The target is an HTH MarR-type domain-containing protein from Streptomyces.

Target sequence: MEPETFPEELADALVGVQRLIRRRLRREMPDPRLRGAEAELLRLVVTRPGVGISDAAKDLGLAANSVSTLVNQLARAGYLVRETDPADRRAARLLPTPAAGARLREWRRRRADLVRRQVSRLDEADREALHAAIPALRKLADALHEEAEES

Starting nanobody (VHH), numbered sequentially rather than by an antibody scheme: QVQLQESGGGLVQAGGSLRLSCTTSGFTSDKVLLSWFRQAPGEEREFVGAIFLDSGSTYYADSVKGRFTISRDNAKNTFYLQMNSLKTEDTAVYYCAALELKEDKYDDWVLNGYWGQGTQVTVSS

Here is the predicted structure of the unmutated complex.
């Protein structure tokens, strides 16, 4: 590999660590996971409370009946509620519930616990190297965040 | 620490009115959805209504539209559920609830949900 392998190795390492953390958490938390289209719909509703099914379908690139199915699944799980329009029952507006936040907070807590346990098993040199990298990773995250905000 | 505390529950005759209060504290974001849920014995928790603090927009379940109103007093950090034309089927424990959206540079979004302890509303015929 030429001198430019570090950025590719960094990207691979970040993706790999994230994937392994997610797999481990899935085993430790056997309850249903919000992944794929369900997670994307929930994210949309959280950022745009009151969004309708038609607008959600456009934003997600899905058919309206597919979004209706996802809404039913999330409502059954307790993560969404509908406000219906008496004049047009198909014009439901979607709101998130506190249960979605409680679930996400528990997942984040368990992720932090997992990472803490695994880092504690590394030797001191590796722990020091990871700790020293944190400010640089924050700068990278800031740059990625600002570019996304400008889109 | 986010805290929610309900008050104002009680016994009321059908056709009457009651106002519930929820005092809030500890939010670190301005994007907060404040809501009321209710739960009758043996039933699942049911959405009643909500207010999004950013826009002031209100939302209501079909079963309460026209009878219940949500409002807020920013000076007291309190939001209210005004319940009018009460029916015996409105009997339940009423919970205030909050959903706080926070930006997180390491995740796309952070969502924190909170529940109050509940206050009993009993509507007698």
């Amino acid at each position: 590999m030429e001198p430019e392998t570090f950025p590719e190795e960094l990207a691979d390492a970040l993706v790999g660590v994230q994937r392994l953390i997610r797999r481990r958490l899935r085993r430790e938390m056997p309850d249903p996971r919000l992944r794929g289209a369900e997670a994307e719909l929930l994210r949309l509703v959280v950022t745009r409370p009151g969004v309708g099914i038609s607008d959600a379908a456009k934003d997600l690139g899905l058919a309206a009946n597919s979004v209706s199915t996802l809404v039913n699944q999330l409502a059954r799980a307790g993560y969404l509620v509908r406000e219906t329009d008496p004049a047009d029952r198909r014009a439901a507006r979607l709101l998130p519930t506190p249960a979605a936040g409680a679930r996400l907070r528990e997942w984040r807590r368990r992720r932090a616990d997992l990472v803490r346990r695994q880092v504690s098993r590394l030797d001191e040199a590796d722990r020091e190297a990871l700790h020293a990298a944190i400010p640089a990773l924050r700068k990278l995250a800031d740059a990625l965040h600002e570019e996304a905000e400008e889109s | 620490q986010v805290q929610l505390q309900e008050s104002g529950g009680g016994l009321v005759q059908a056709g009457g009115s009651l106002r519930l209060s929820c005092t809030t504290s500890g939010f670190t974001s301005d994007k907060v959805l404040l809501s009321w849920f209710r739960q009758a014995p043996g039933e699942e928790r049911e959405f009643v209504g909500a207010i999004f603090l950013d826009s002031g927009s209100t939302y209501y379940a079909d079963s309460v539209k026209g009878r219940f109103t949500i409002s807020r007093d920013n000076a007291k950090n309190t939001f209210y559920l005004q319940m009018n034309s009460l029916k015996t089927e409105d009997t339940a424990v009423y919970y205030c609830a909050a959903l706080e959206l926070k930006e997180d540079k390491y995740d796309d979004w952070v969502l924190n949900g909170y529940w109050g302890q509940g206050t009993q509303v009993t509507v007698s015929s």

All structures and binding effects described here are computed predictions, not measurements.

## Variant 1: N112S

The binder's N112, in CDR3, only grazes target R105. In what direction, if any, does N112S move binding?

Result: Downward, by prediction, so the starting design remains the parent sequence. The variant has no reliably modelled pose, and so faint an original contact does not explain the loss.

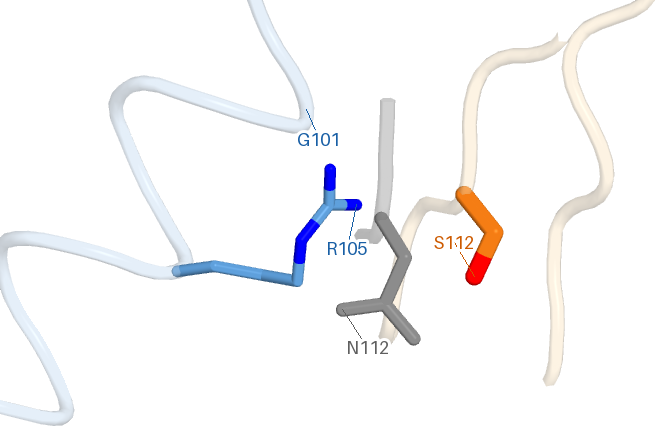
N112S beside target G101 and R105, with the old side chain gray, the new one orange and target residues blue. Dashes in these pictures mark polar contacts in a single prediction; the text follows the consensus of the predictions, so the two can differ.

## Variant 2: L99K

The binder's L99, in CDR3, rests against target P96, T97 and P98. Does L99K gain or lose affinity compared with the parent sequence?

Result: It loses predicted affinity and is set aside. No dependable complex emerges, but this proline-rich patch probably offers little to compensate for burying a charge.

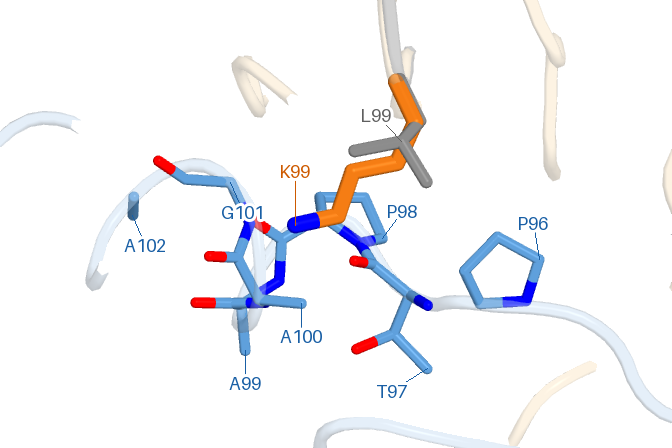
L99K, overlaid on the parent's pose, near target P96, T97 and P98.

## Variant 3: L99T+W109Y+G113H

In CDR3, L99 lies on target P96 to P98, while G113 brushes target P98, G101 and R105. Binder W109 contacts target R43 and L104, and its backbone hydrogen-bonds to target R108. Is L99T+W109Y+G113H an improvement?

Result: No, it is a predicted step backward, and the parent stays. The new contacts are uncertain. A more polar residue at 99, a smaller ring at 109 or crowding at 113 could each contribute.

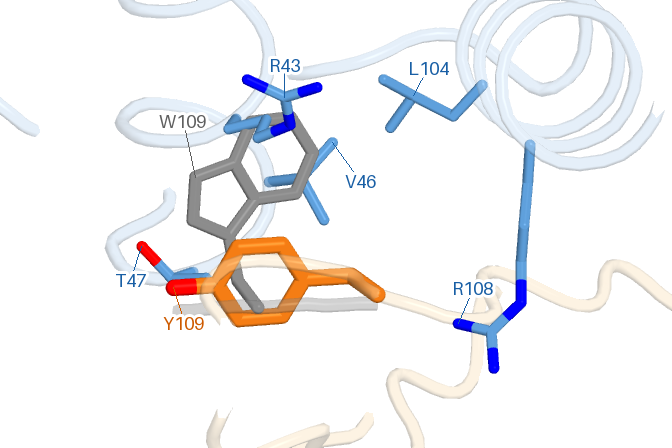
W109Y among target R43, V46, T47, L104 and R108.

## Variant 4: L99H

Binder L99 presents an aliphatic side chain to target P96, T97 and P98. What happens to affinity when L99H is introduced?

Result: Predicted affinity falls, so leucine remains. The binder cannot be placed with confidence, though a flat, polar ring plausibly suits this patch less well than leucine.

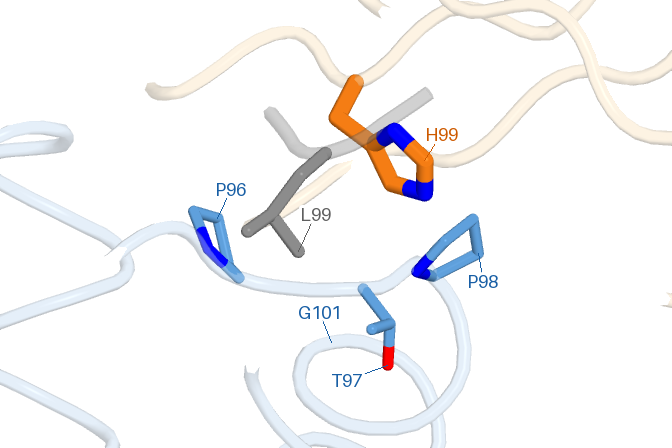
L99H beside target P96, T97, P98 and G101.

## Variant 5: Y59I

The binder's Y59, in CDR2, lies against target G50 and L95. What is the likely effect of Y59I?

Result: Likely no real change in predicted binding, and the parent keeps tyrosine. Isoleucine holds on to target L95 but loses G50, while binder D62 comes near the like-charged target E83. Hydrophobic contact with L95 may be enough in this setting.

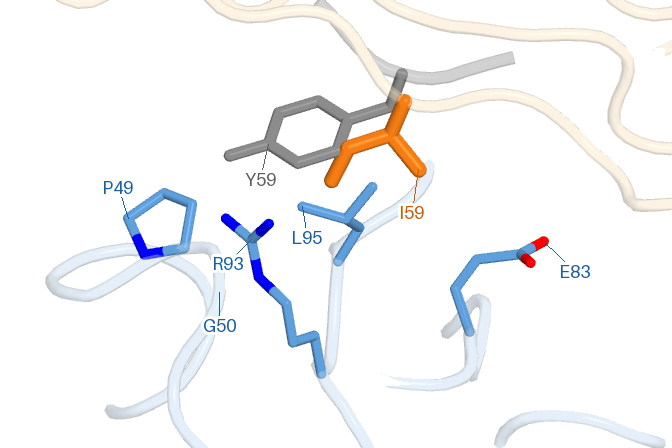
Y59I near target G50, E83 and L95.

## Variant 6: L99V

The parent's L99 spans target P96, T97 and P98, and valine is one carbon smaller. Is L99V predicted to bind more strongly?

Result: Yes, it is predicted to bind far more strongly, and it becomes the parent sequence. V99 touches the same three residues. Elsewhere, binder W109 gains target T47 and binder F37 loses target T97. These shifts hardly explain so large a gain, but a compact, nonpolar side chain may let the loop sit more comfortably.

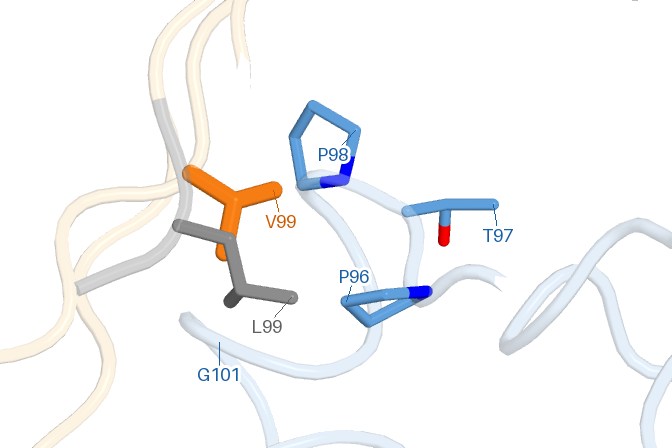
L99V with target P96, T97, P98 and G101.

## Variant 7: Y59M+G113H

Binder Y59 now contacts target G50, E83, R93 and L95, and binder G113 skims target P98 and R105. Which way, if at all, does Y59M+G113H move binding?

Result: Sharply downward in the prediction, so neither edit is kept. No trustworthy pose is available. Methionine gives up a broad aromatic face, and histidine may not fit where glycine does, but their effects cannot be separated.

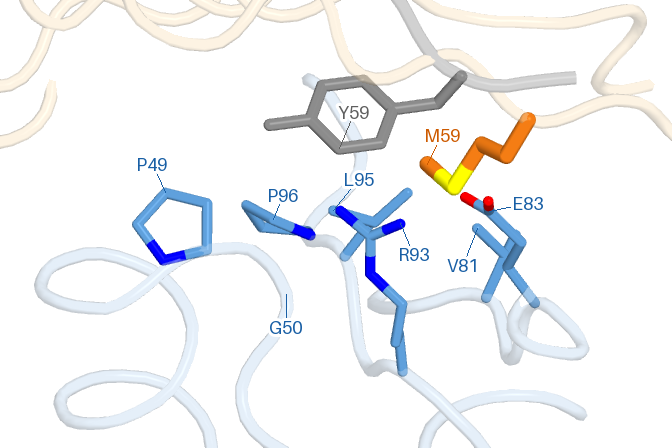
Y59M near target G50, E83, R93 and L95.

## Variant 8: W109L+L111A

In the parent's CDR3, W109 leans on target T47, and L111 meets target V46, P96, A100 and G101. Does W109L+L111A gain or lose affinity?

Result: It gains predicted affinity, and both edits enter the parent sequence. L109 contacts target R43 and L104, and A111 also reaches L104. Binder F37 picks up target T97 and P98, and binder K105 forms a salt bridge with target D142, although binder L101 leaves target V46. Together, the smaller side chains may help CDR3 settle against the helices.

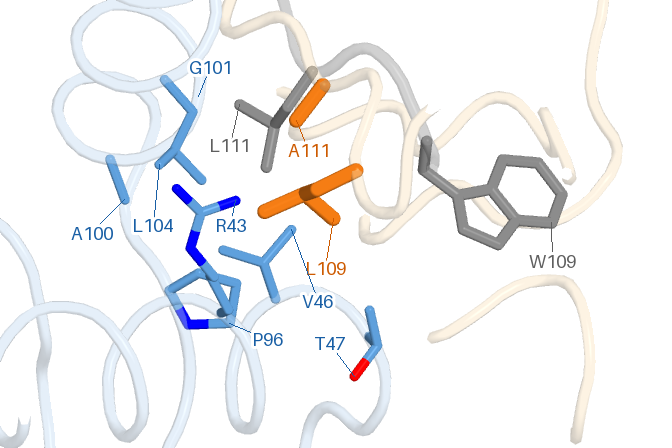
W109L+L111A among target R43, V46, T47 and L104.

## Variant 9: K105R+N112S

Binder K105, in CDR3, pairs with target D142, while binder N112 rests on target R105. Is K105R+N112S an improvement over the parent sequence?

Result: No, it is predicted to be on par, and the parent stands. The new arginine trades the salt bridge for contact with the like-charged target R138, while S112 hydrogen-bonds to target R105. Binder D107 gains a hydrogen bond to target H145, binder L101 regains target V46, and binder Y106 loses its hydrogen bond to target D142. Gains and losses may cancel.

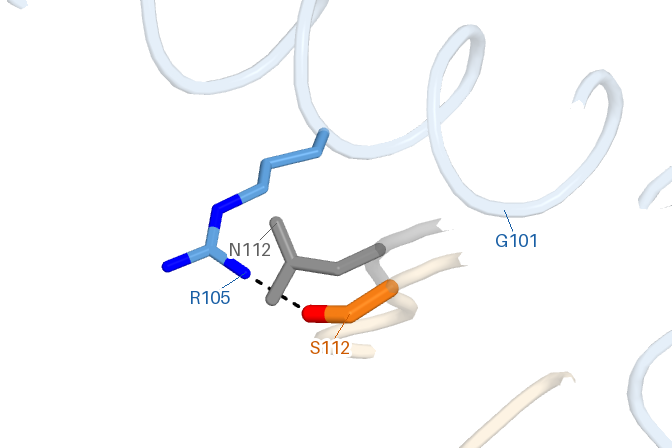
N112S next to target G101 and R105.

## Variant 10: D30S+S55D+L101W

The binder's D30 in CDR1 and S55 in CDR2 make no lasting contact with the target, while L101 in CDR3 touches target T47. What happens to affinity with D30S+S55D+L101W?

Result: Computed affinity rises, and all three edits are carried forward. W101 covers target V46 and T47 and hydrogen-bonds to the V46 backbone, though binder Y106 loses its bond to target D142. Binder S30 and D55 do not engage the target. Tryptophan, with its broad ring and NH donor, is the likeliest contributor, but it is not tested alone.

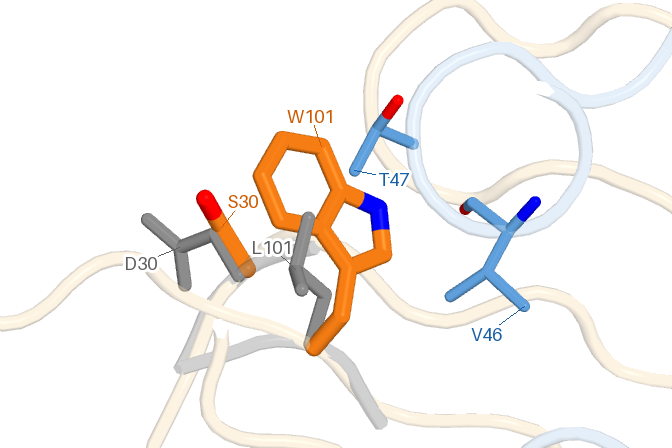
L101W and D30S, shown with target V46 and T47.

## Variant 11: L33V+D55S+A111I

Binder L33, in CDR1, meets target P49, L95 and P96. Binder D55 has no consistent target partner, and A111 touches target L104. What is the likely effect of L33V+D55S+A111I?

Result: A loss in binding is expected, so the parent is unchanged. V33 no longer reaches target L95. I111 adds target V46 and G101 and a backbone hydrogen bond to target R105, yet binder V110 and N112 lose their packing against target R108 and R111's helical neighbour R105, respectively. Either the shorter residue at 33 or a loop displaced by isoleucine could be responsible.

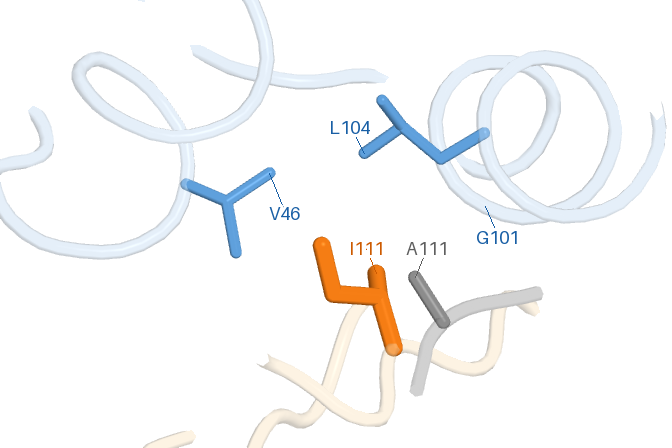
A111I beside target V46, G101 and L104.

## Variant 12: A98L+V99F+G113L

In CDR3, A98 just reaches target P98, V99 sits on target P96 to P98, and G113 grazes target P98, G101 and A102. Is A98L+V99F+G113L predicted to bind more strongly?

Result: No, it is predicted to bind far more weakly and is dropped. No convincing bound arrangement is found. Three enlarged residues probably overcrowd the space around target P98, though none can be singled out.

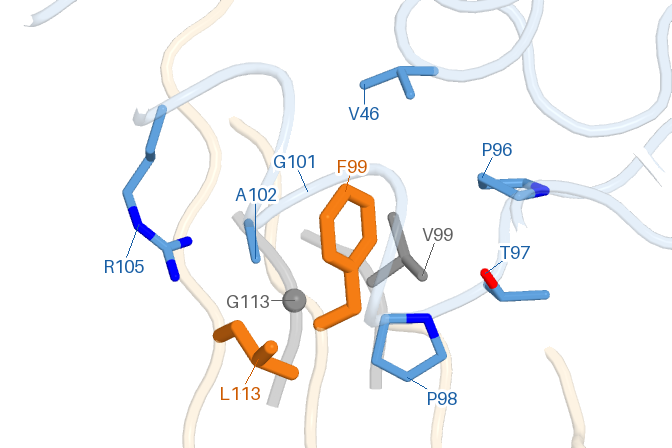
V99F and G113L around target P96, T97, P98, G101 and A102.

## Variant 13: D108Q

The binder's D108, in CDR3, forms salt bridges with target R108 and R111. In what direction, if any, does D108Q move binding?

Result: In neither; predicted binding stays put, and aspartate is retained. Glutamine hydrogen-bonds to target R111. That may suffice because salt bridges often yield little net energy once their charges have shed water.

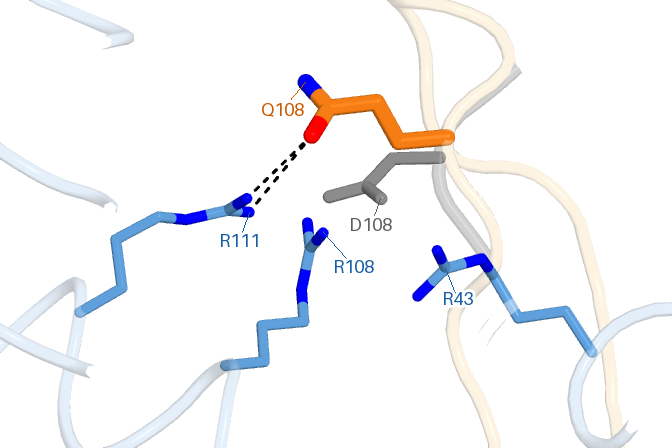
D108Q with target R43, R108 and R111.

## Variant 14: Y106R+A111I

In CDR3, Y106 lies against target R138 and A141, and A111 against target L104. Does Y106R+A111I gain or lose affinity?

Result: It loses modelled affinity and is not adopted. R106 finds no stable contact, perhaps repelled by target R138. I111 exchanges target L104 for V46 and G101. Binder V110 and N112 again lose their packing, and binder D108 loses its salt bridge to target R111. The repeated pattern suggests that bulk at binder position 111 disturbs its neighbours, though either edit could be costly.

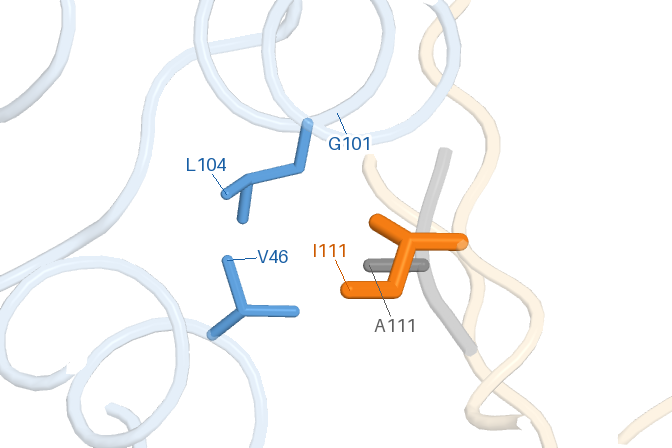
A111I facing target V46, G101 and L104.

## Variant 15: F52I+V99L

Binder F52, in CDR2, touches target P49, and binder V99 covers target P96, T97 and P98. Is F52I+V99L an improvement?

Result: No, the prediction is a step backward, and the parent stays. I52 still meets target P49, but L99 shifts to target V46 and P96, leaving T97 and P98. Binder residues 110 to 112 lose packing contacts, although L109 gains target V46 and N112 hydrogen-bonds to target R105. Given variant 6, leucine at 99 is the likelier cause.

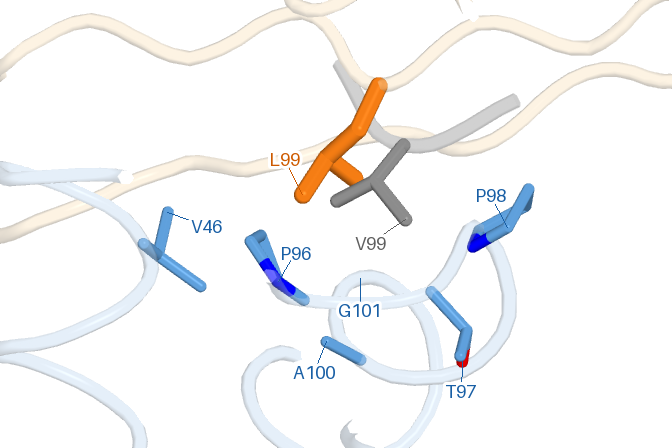
V99L near target V46, P96, T97 and P98.

## What the predictions favor

The best design is variant 10, which carries D30S+S55D+L99V+L101W+W109L+L111A. It is predicted to bind far better than the start, with a confidently modelled interface.

Final sequence: QVQLQESGGGLVQAGGSLRLSCTTSGFTSSKVLLSWFRQAPGEEREFVGAIFLDDGSTYYADSVKGRFTISRDNAKNTFYLQMNSLKTEDTAVYYCAAVEWKEDKYDDLVANGYWGQGTQVTVSS

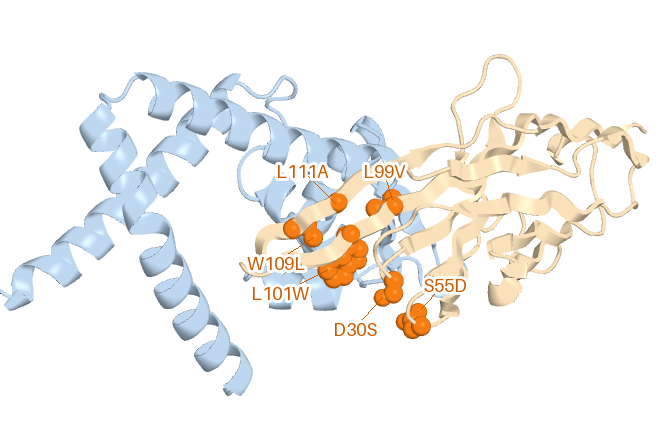
The final complex, with the target pale blue, the binder pale orange and side chains that differ from the start as orange spheres.

The predictions favor a close, nonpolar fit around target P96 to P98, supplied by binder L33, F37, A97, V99 and W115. The clearest preference is at binder position 99, where valine outranks leucine, and leucine outranks lysine and histidine. Nearby, the binder's aromatic F47, F52 and Y59 cover target V81, P49 and L95, with isoleucine tolerated at 59 in the starting design.

Along the target's helices, the favored binder has tryptophan at 101 against target V46 and T47, with leucine at 109 and alanine at 111, although these preferences come from combined edits. Binder Y106 lies on target R138 and A141, and the acidic D104 and D108 face target arginines, with neutral glutamine serving about as well at binder position 108.

The predictions argue against charge or bulk at binder position 99. Less certainly, since the edits come in groups, they disfavor enlarging the binder's A98, A111 or G113, or replacing Y106 with arginine.